Q: The target is a cupin from Clostridia, with this sequence: MEIKNVNDSIVFNDNTFTKRVLFAANDVLSFVLNMKRGHVLPVHKHENTSLVMIVLSGGGEIQINDEVEKLTKGSVVYAKGEDDFSIPSVTEDMTIYVTISPNPTNQLYSKEIG

The starting minibinder is: DIKEELKKIYKKLKKRIFKEIYKNGYKEPKKVKFIMKKNNYYWFLFELEDGERVYVEYNSKTDEINVFPAEAIQ

In silico complex, binder last:
């Protein structure tokens, strides 16, 4: 059993967003993403995986393909790996818990940011 | 528009961006894609000569350039 507290992974950087990895096993990659107001996450894909995320605090906008939706505390999002995924707007300092399954095999996916 | 703005800033920063890519241990850039400009952030995606891809972020408020392997952006 591995237990971690998301609160130990809440760290913000003025320059860019941060990423802190909680679990990196064969069948799951989970991490915390912290974005200050005005930060962005550029468009990308999670090929051959499923993504589930929950907004723990703050808010902004998420874009999946051509659809843009508002994120608030408690928002839960499911995205398919073939979807274009981005966070084009952070309106309030936002912390997001993200799980990706299965874990992509390249260790660069577990690289911490910020 | 946004693509023209990205093109203008890229022309100004190209030498600095390539220098930063090399400082991070990456090969020569072969192709650039203009990804996004929002607020003070400019994002580019480069395909390198060895087939690897890197995102590059320019923050116009801090004048900082950051390089990320494409797989690290999630």
């Amino acid at each position: 059993m591995e237990i971690k507290n998301v609160n130990d992974s809440i760290v913000f950087n003025d320059n860019t967003f941060t990423k802190r990895v909680l679990f990196a096993a064969n069948d799951v990659l989970s991490f915390v993403l912290n974005m200050k107001r005005g930060h962005v996450l550029p468009v990308h894909k999670h090929e051959n995986t499923s993504l589930v995320m929950i907004v723990l605090s703050g808010g902004g906008e998420i874009q999946i393909n051509d659809e843009v939706e508002k994120l608030t505390k408690g928002s839960v999002v499911y995205a398919k790996g073939e979807d274009d995924f981005s966070i084009p707007s952070v309106t309030e300092d936002m912390t997001i818990y993200v799980t990706i399954s299965p874990n992509p095999t390249n260790q660069l996916y577990s690289k911490e940011i910020g | 528009d946004i693509k023209e703005e990205l093109k203008k800033i890229y022309k100004k920063l190209k030498k600095r961006i390539f220098k930063e890519i090399y400082k991070n241990g990456y090969k020569e850039p072969k192709k650039v894609k203009f990804i996004m400009k929002k607020n003070n952030y400019y994002w580019f995606l480069f395909e390198l000569e060895d087939g690897e891809r890197v995102y590059v972020e320019y923050n116009s408020k801090t004048d900082e350039i950051n390089v990320f392997p494409a797989e690290a952006i999630q």

A: All structures and binding effects discussed here are computed, not measured.

Q: With the starting design as the reference, what does Y55L do? Binder Y55, on strand 3, touches target P42 and hydrogen-bonds to the V43 backbone.

A: It is predicted to weaken binding, and the variant has no reliable placement. Leucine lacks the hydroxyl, so losing that hydrogen bond is a likely cause.

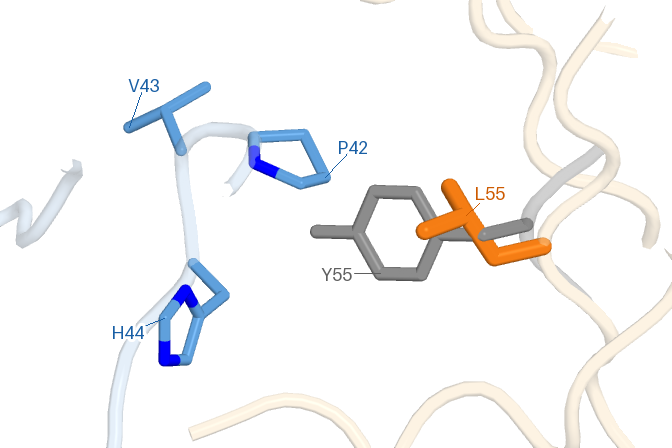
Y55L near target P42, V43 and H44, with the old side chain gray, the new one orange and target residues blue. Each close-up shows one of several predicted models, with close polar atoms joined by dashes; some don't hold up in repeat predictions, and the text doesn't count them.

Q: What about E57N+T62L? Binder E57, on strand 3, hydrogen-bonds to target T16, and loop residue T62 to target N15.

A: This scores far below the reference, with an uncertain binding geometry. Asparagine may fall short of T16, and leucine's side chain cannot hydrogen-bond; either could be responsible.

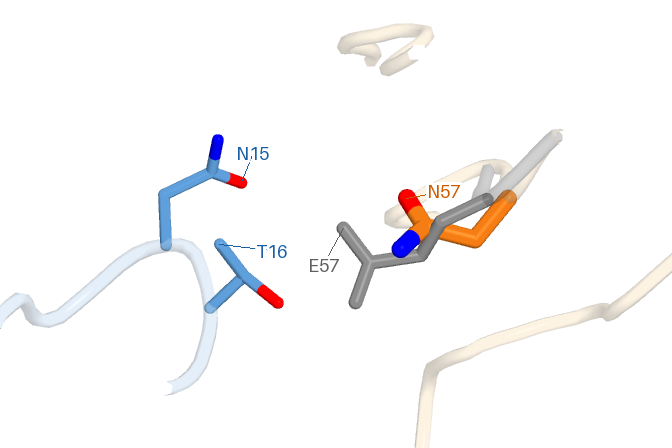
E57N, overlaid on the reference pose, beside target N15 and T16.

Q: And M36F+K38F on strand 1? Both original residues touch target V40, with M36 also meeting target P42 and K38 target P88.

A: The pair ranks far worse and yields no trustworthy complex. Two rigid rings may crowd this valine and proline surface despite matching its nonpolar character.

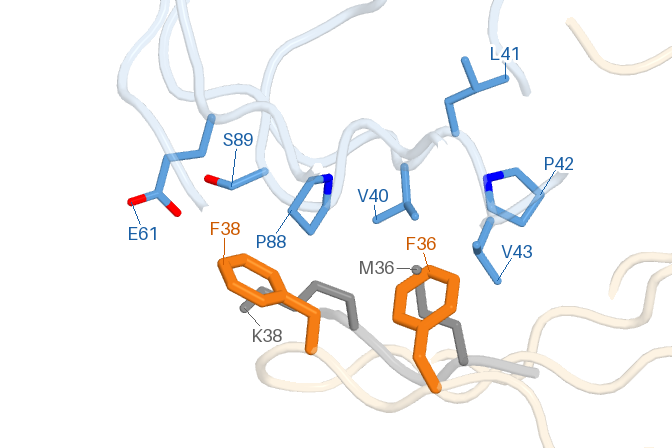
M36F+K38F near target V40, P42 and P88.

Q: How does Y41I+I73A fare? Y41, on strand 2, hydrogen-bonds to target H39 and the N15 backbone and touches G38 and V40. Binder loop residue I73 rests against target P42 and H44.

A: It is predicted to weaken binding greatly. The new contacts are uncertain, but shrinking both side chains probably sacrifices packing along with tyrosine's hydrogen bonds.

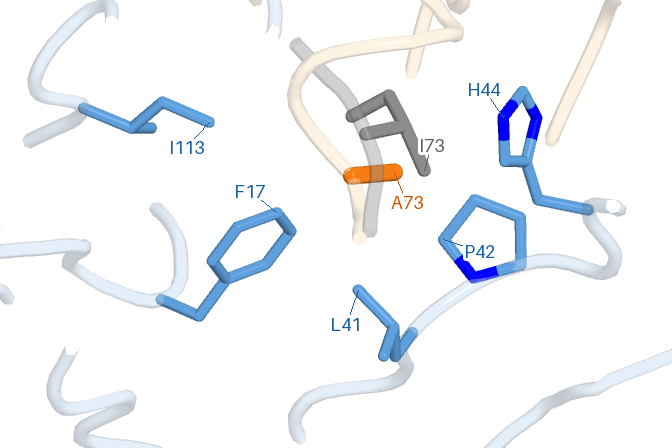
I73A near target F17, P42 and H44.

Q: What if I73S alone changes that contact with target P42 and H44?

A: The variant ranks far worse and cannot be placed reliably. Small, polar serine probably leaves uncovered a surface that suits a larger hydrophobic group.

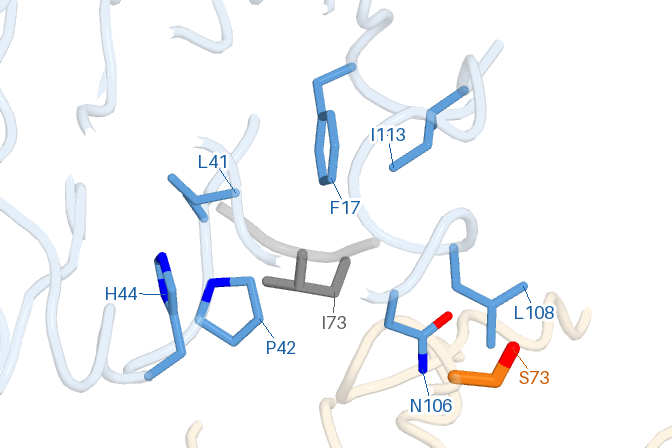
I73S, overlaid on the reference pose, near target F17, P42 and H44.

Q: What does E57A+N59D do on strand 3? E57 hydrogen-bonds to target T16, and N59 to both the backbone and side chain of target N15.

A: It scores far below the reference, leaving the arrangement unresolved. Alanine removes a hydrogen-bond acceptor, while aspartate trades a donor for a charge, so both could disrupt this polar patch.

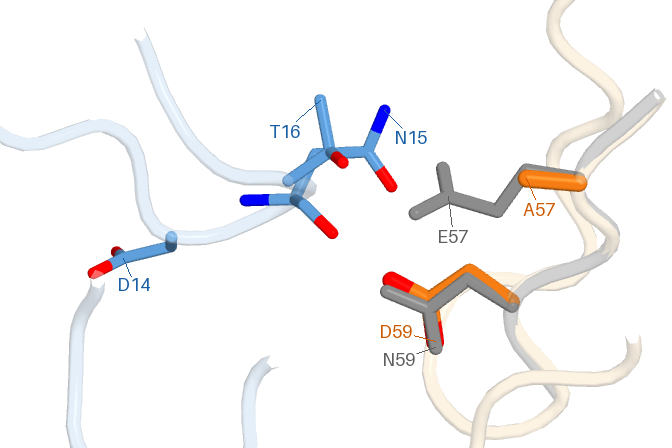
E57A+N59D, overlaid on the reference pose, beside target D14, N15 and T16.

Q: And K38M+E64R? K38 lies against target V40 and P88, while E64, on strand 4, touches and hydrogen-bonds to target N15.

A: Together they are predicted to weaken binding sharply. No dependable structure explains why, though arginine's length or reversed charge might fit poorly.

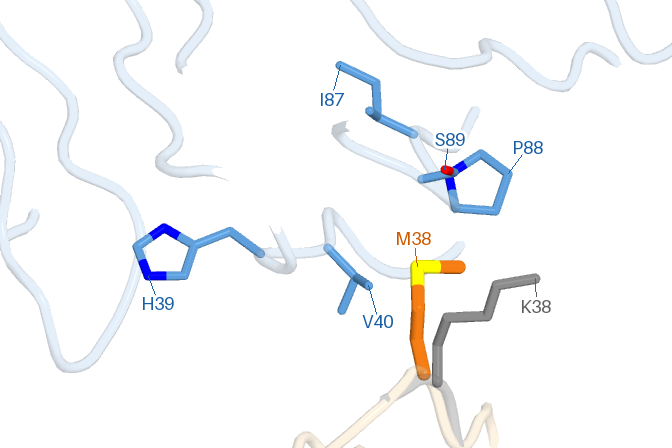
K38M, overlaid on the reference pose, near target V40 and P88.

Q: N59S+I73F alters the hydrogen bonds to target N15 and the packing against target P42 and H44. How does it rank?

A: Far worse, with no clear binding mode. Serine may be too short or phenylalanine too bulky; their effects cannot be separated.

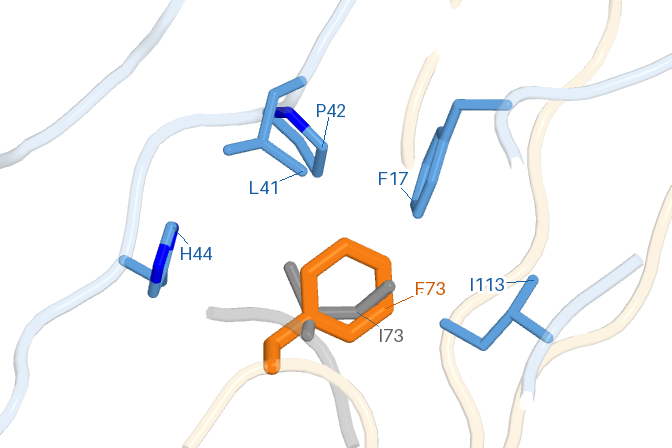
I73F beside target F17, P42 and H44.

Q: What about N59F+F68L? N59 bonds to target N15, and F68, on strand 4, touches target I113.

A: This scores below the reference, and its contacts are uncertain. Phenylalanine cannot reproduce asparagine's hydrogen bonds, although the smaller side chain at 68 may also contribute.

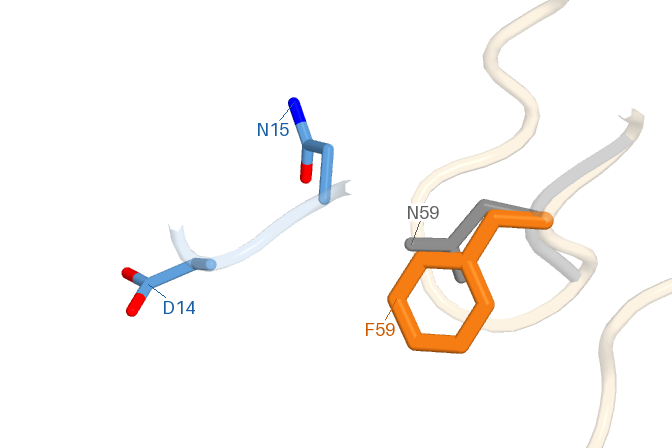
N59F beside target D14 and N15.

Q: What happens with E64I, replacing the glutamate that touches and hydrogen-bonds to target N15?

A: It is predicted to strengthen binding and becomes the reference. I64 still touches N15 without the hydrogen bond, while binder Y41 loses contact with target G38. The contacts do not explain the gain; perhaps beta-branched isoleucine steadies the strand.

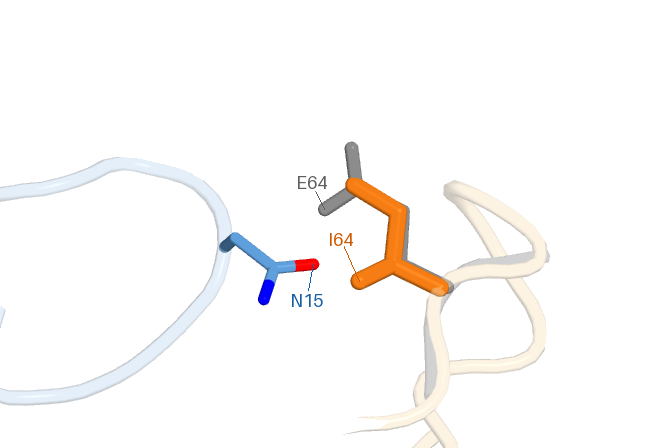
E64I beside target N15.

Q: On that background, what does F68T+A72I do? F68 meets target I113. Loop residue A72 touches target K111 and hydrogen-bonds through its backbone to target K19.

A: The variant ranks far worse, without a credible placement. Threonine offers less nonpolar surface, and isoleucine may not fit where alanine approaches the target closely.

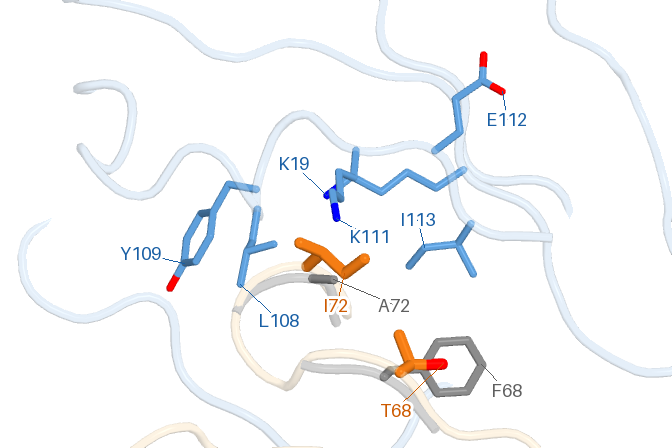
F68T+A72I near target K19, K111 and I113.

Q: And F68L+E71N? F68 touches target I113, while loop residue E71 now lies against target N106, L108 and Y109.

A: It scores below the reference. L68 keeps the I113 contact, but N71 only grazes N106, and binder A72 loses target K111. Reduced packing around the loop is a plausible cause.

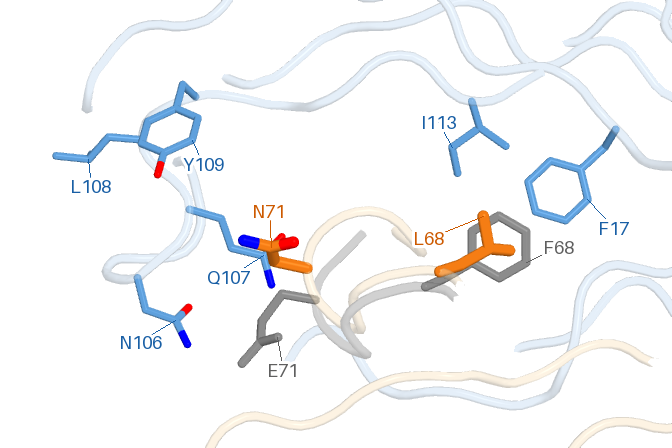
F68L+E71N near target N106, L108, Y109 and I113.

Q: How does I73L fare, where isoleucine meets target P42 and H44?

A: It ranks worse. Leucine keeps both contacts, adds target F17 and forms a backbone hydrogen bond to H44, while binder Q74 gains one to target K19. However, binder P69 and A72 lose target K111, and binder E71 loses target L108. In this background, those losses may outweigh the gains.

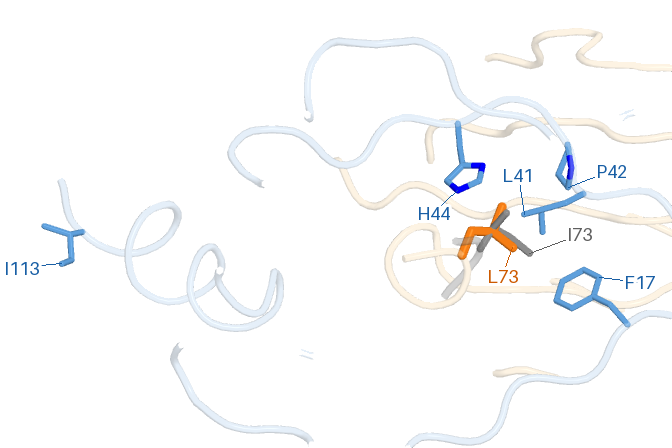
I73L near target F17, P42 and H44.

Q: What about E57Q, at the hydrogen bond to target T16?

A: The substitution is predicted to weaken binding. Glutamine keeps that bond, but binder Y41 switches its hydrogen bond from the target's N15 backbone to that of D14 and loses packing with N15 and V40. The cost may lie in this shift or the missing charge.

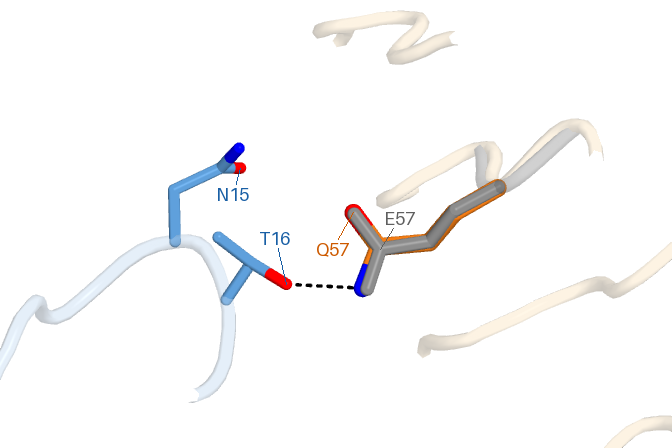
E57Q beside target N15 and T16.

Q: What does K38A+E71L do? In the reference, K38 touches target V40, and E71 touches target N106, L108 and Y109.

A: It scores above the reference and replaces it. A38 meets target V40 and P88, and L71 keeps glutamate's partners. Binder I73 gains target F17, though binder Y41 loses its packing with target N15 and its bond to H39. Leucine plausibly suits the largely nonpolar L108 and Y109, but either substitution could supply the gain.

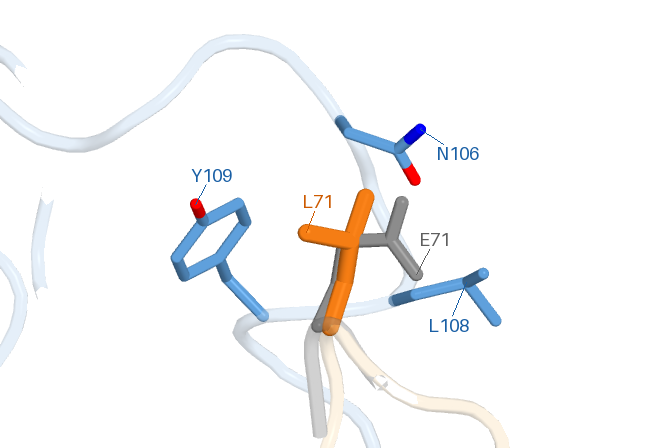
E71L beside target N106, L108 and Y109.

Q: And A72G, where alanine touches target K111 and its backbone bonds to target K19?

A: That ranks far worse. Glycine only brushes target K19, L108, Y109 and I113, and other contacts vanish, including binder Q74's backbone bond to target H44. Losing the methyl group may loosen the whole loop.

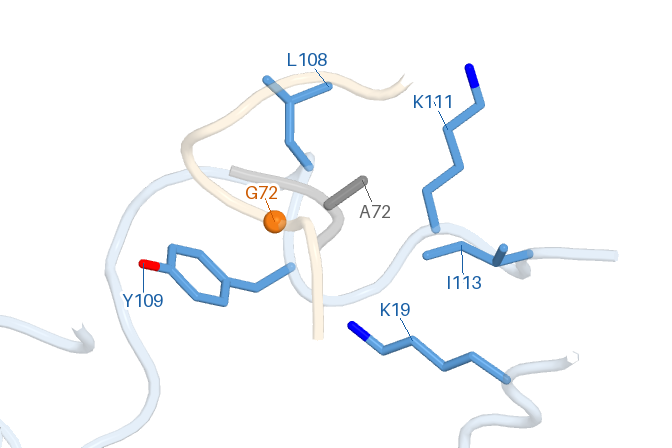
A72G near target K19, Y109 and K111.

Q: How about W43F+I73L? W43, on strand 2, touches target F17 and P42, while I73 touches those and target H44.

A: The pair is predicted to strengthen binding and is kept. F43 meets target V40 and P42; L73 meets F17 and H44, with a backbone bond to H44. Binder M36 gains target V43, binder F68 gains target F17, and binder Q74's backbone bonds to target K19, while contacts including binder P69 with target L108 disappear. Since I73L alone ranks worse, the smaller ring may help accommodate leucine, though the intervening K38A+E71L could also matter.

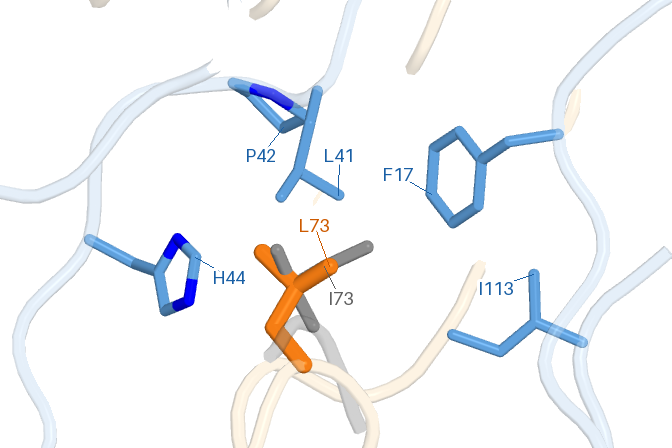
I73L beside target F17, P42 and H44.

Q: Which design is best overall?

A: The one carrying K38A+W43F+E64I+E71L+I73L ranks far better than the start and has a confidently predicted interface: DIKEELKKIYKKLKKRIFKEIYKNGYKEPKKVKFIMKANNYYFFLFELEDGERVYVEYNSKTDIINVFPALALQ

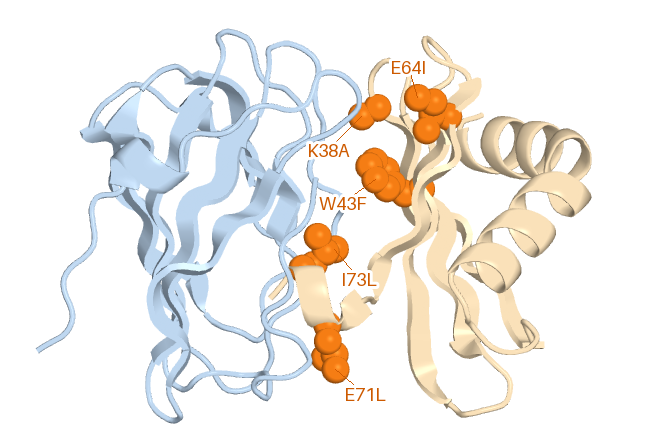
The whole final complex, with the target pale blue, the binder pale orange and side chains differing from the start as orange spheres.

Q: What does this target want from a binder?

A: The predictions favor polar partners for target N15 and T16, supplied by binder E57, N59 and T62, and tyrosines at binder 41 and 55 that combine packing with hydrogen bonds to the target backbone.

Around target F17, V40, P42 and H44, they favor nonpolar side chains: binder M36, A38 and F68, with F43 and L73 together. Isoleucine is preferred at binder 64. Leucine at 71 is favored alongside A38, although it makes no clear contact in the final model. Binder A72 and Q74 hold target K19 through their backbones.

They disfavor glycine at 72, serine at 73, leucine at 55, glutamine at 57 and paired phenylalanines at 36 and 38. Preferences seen only in paired substitutions are less certain for each position alone.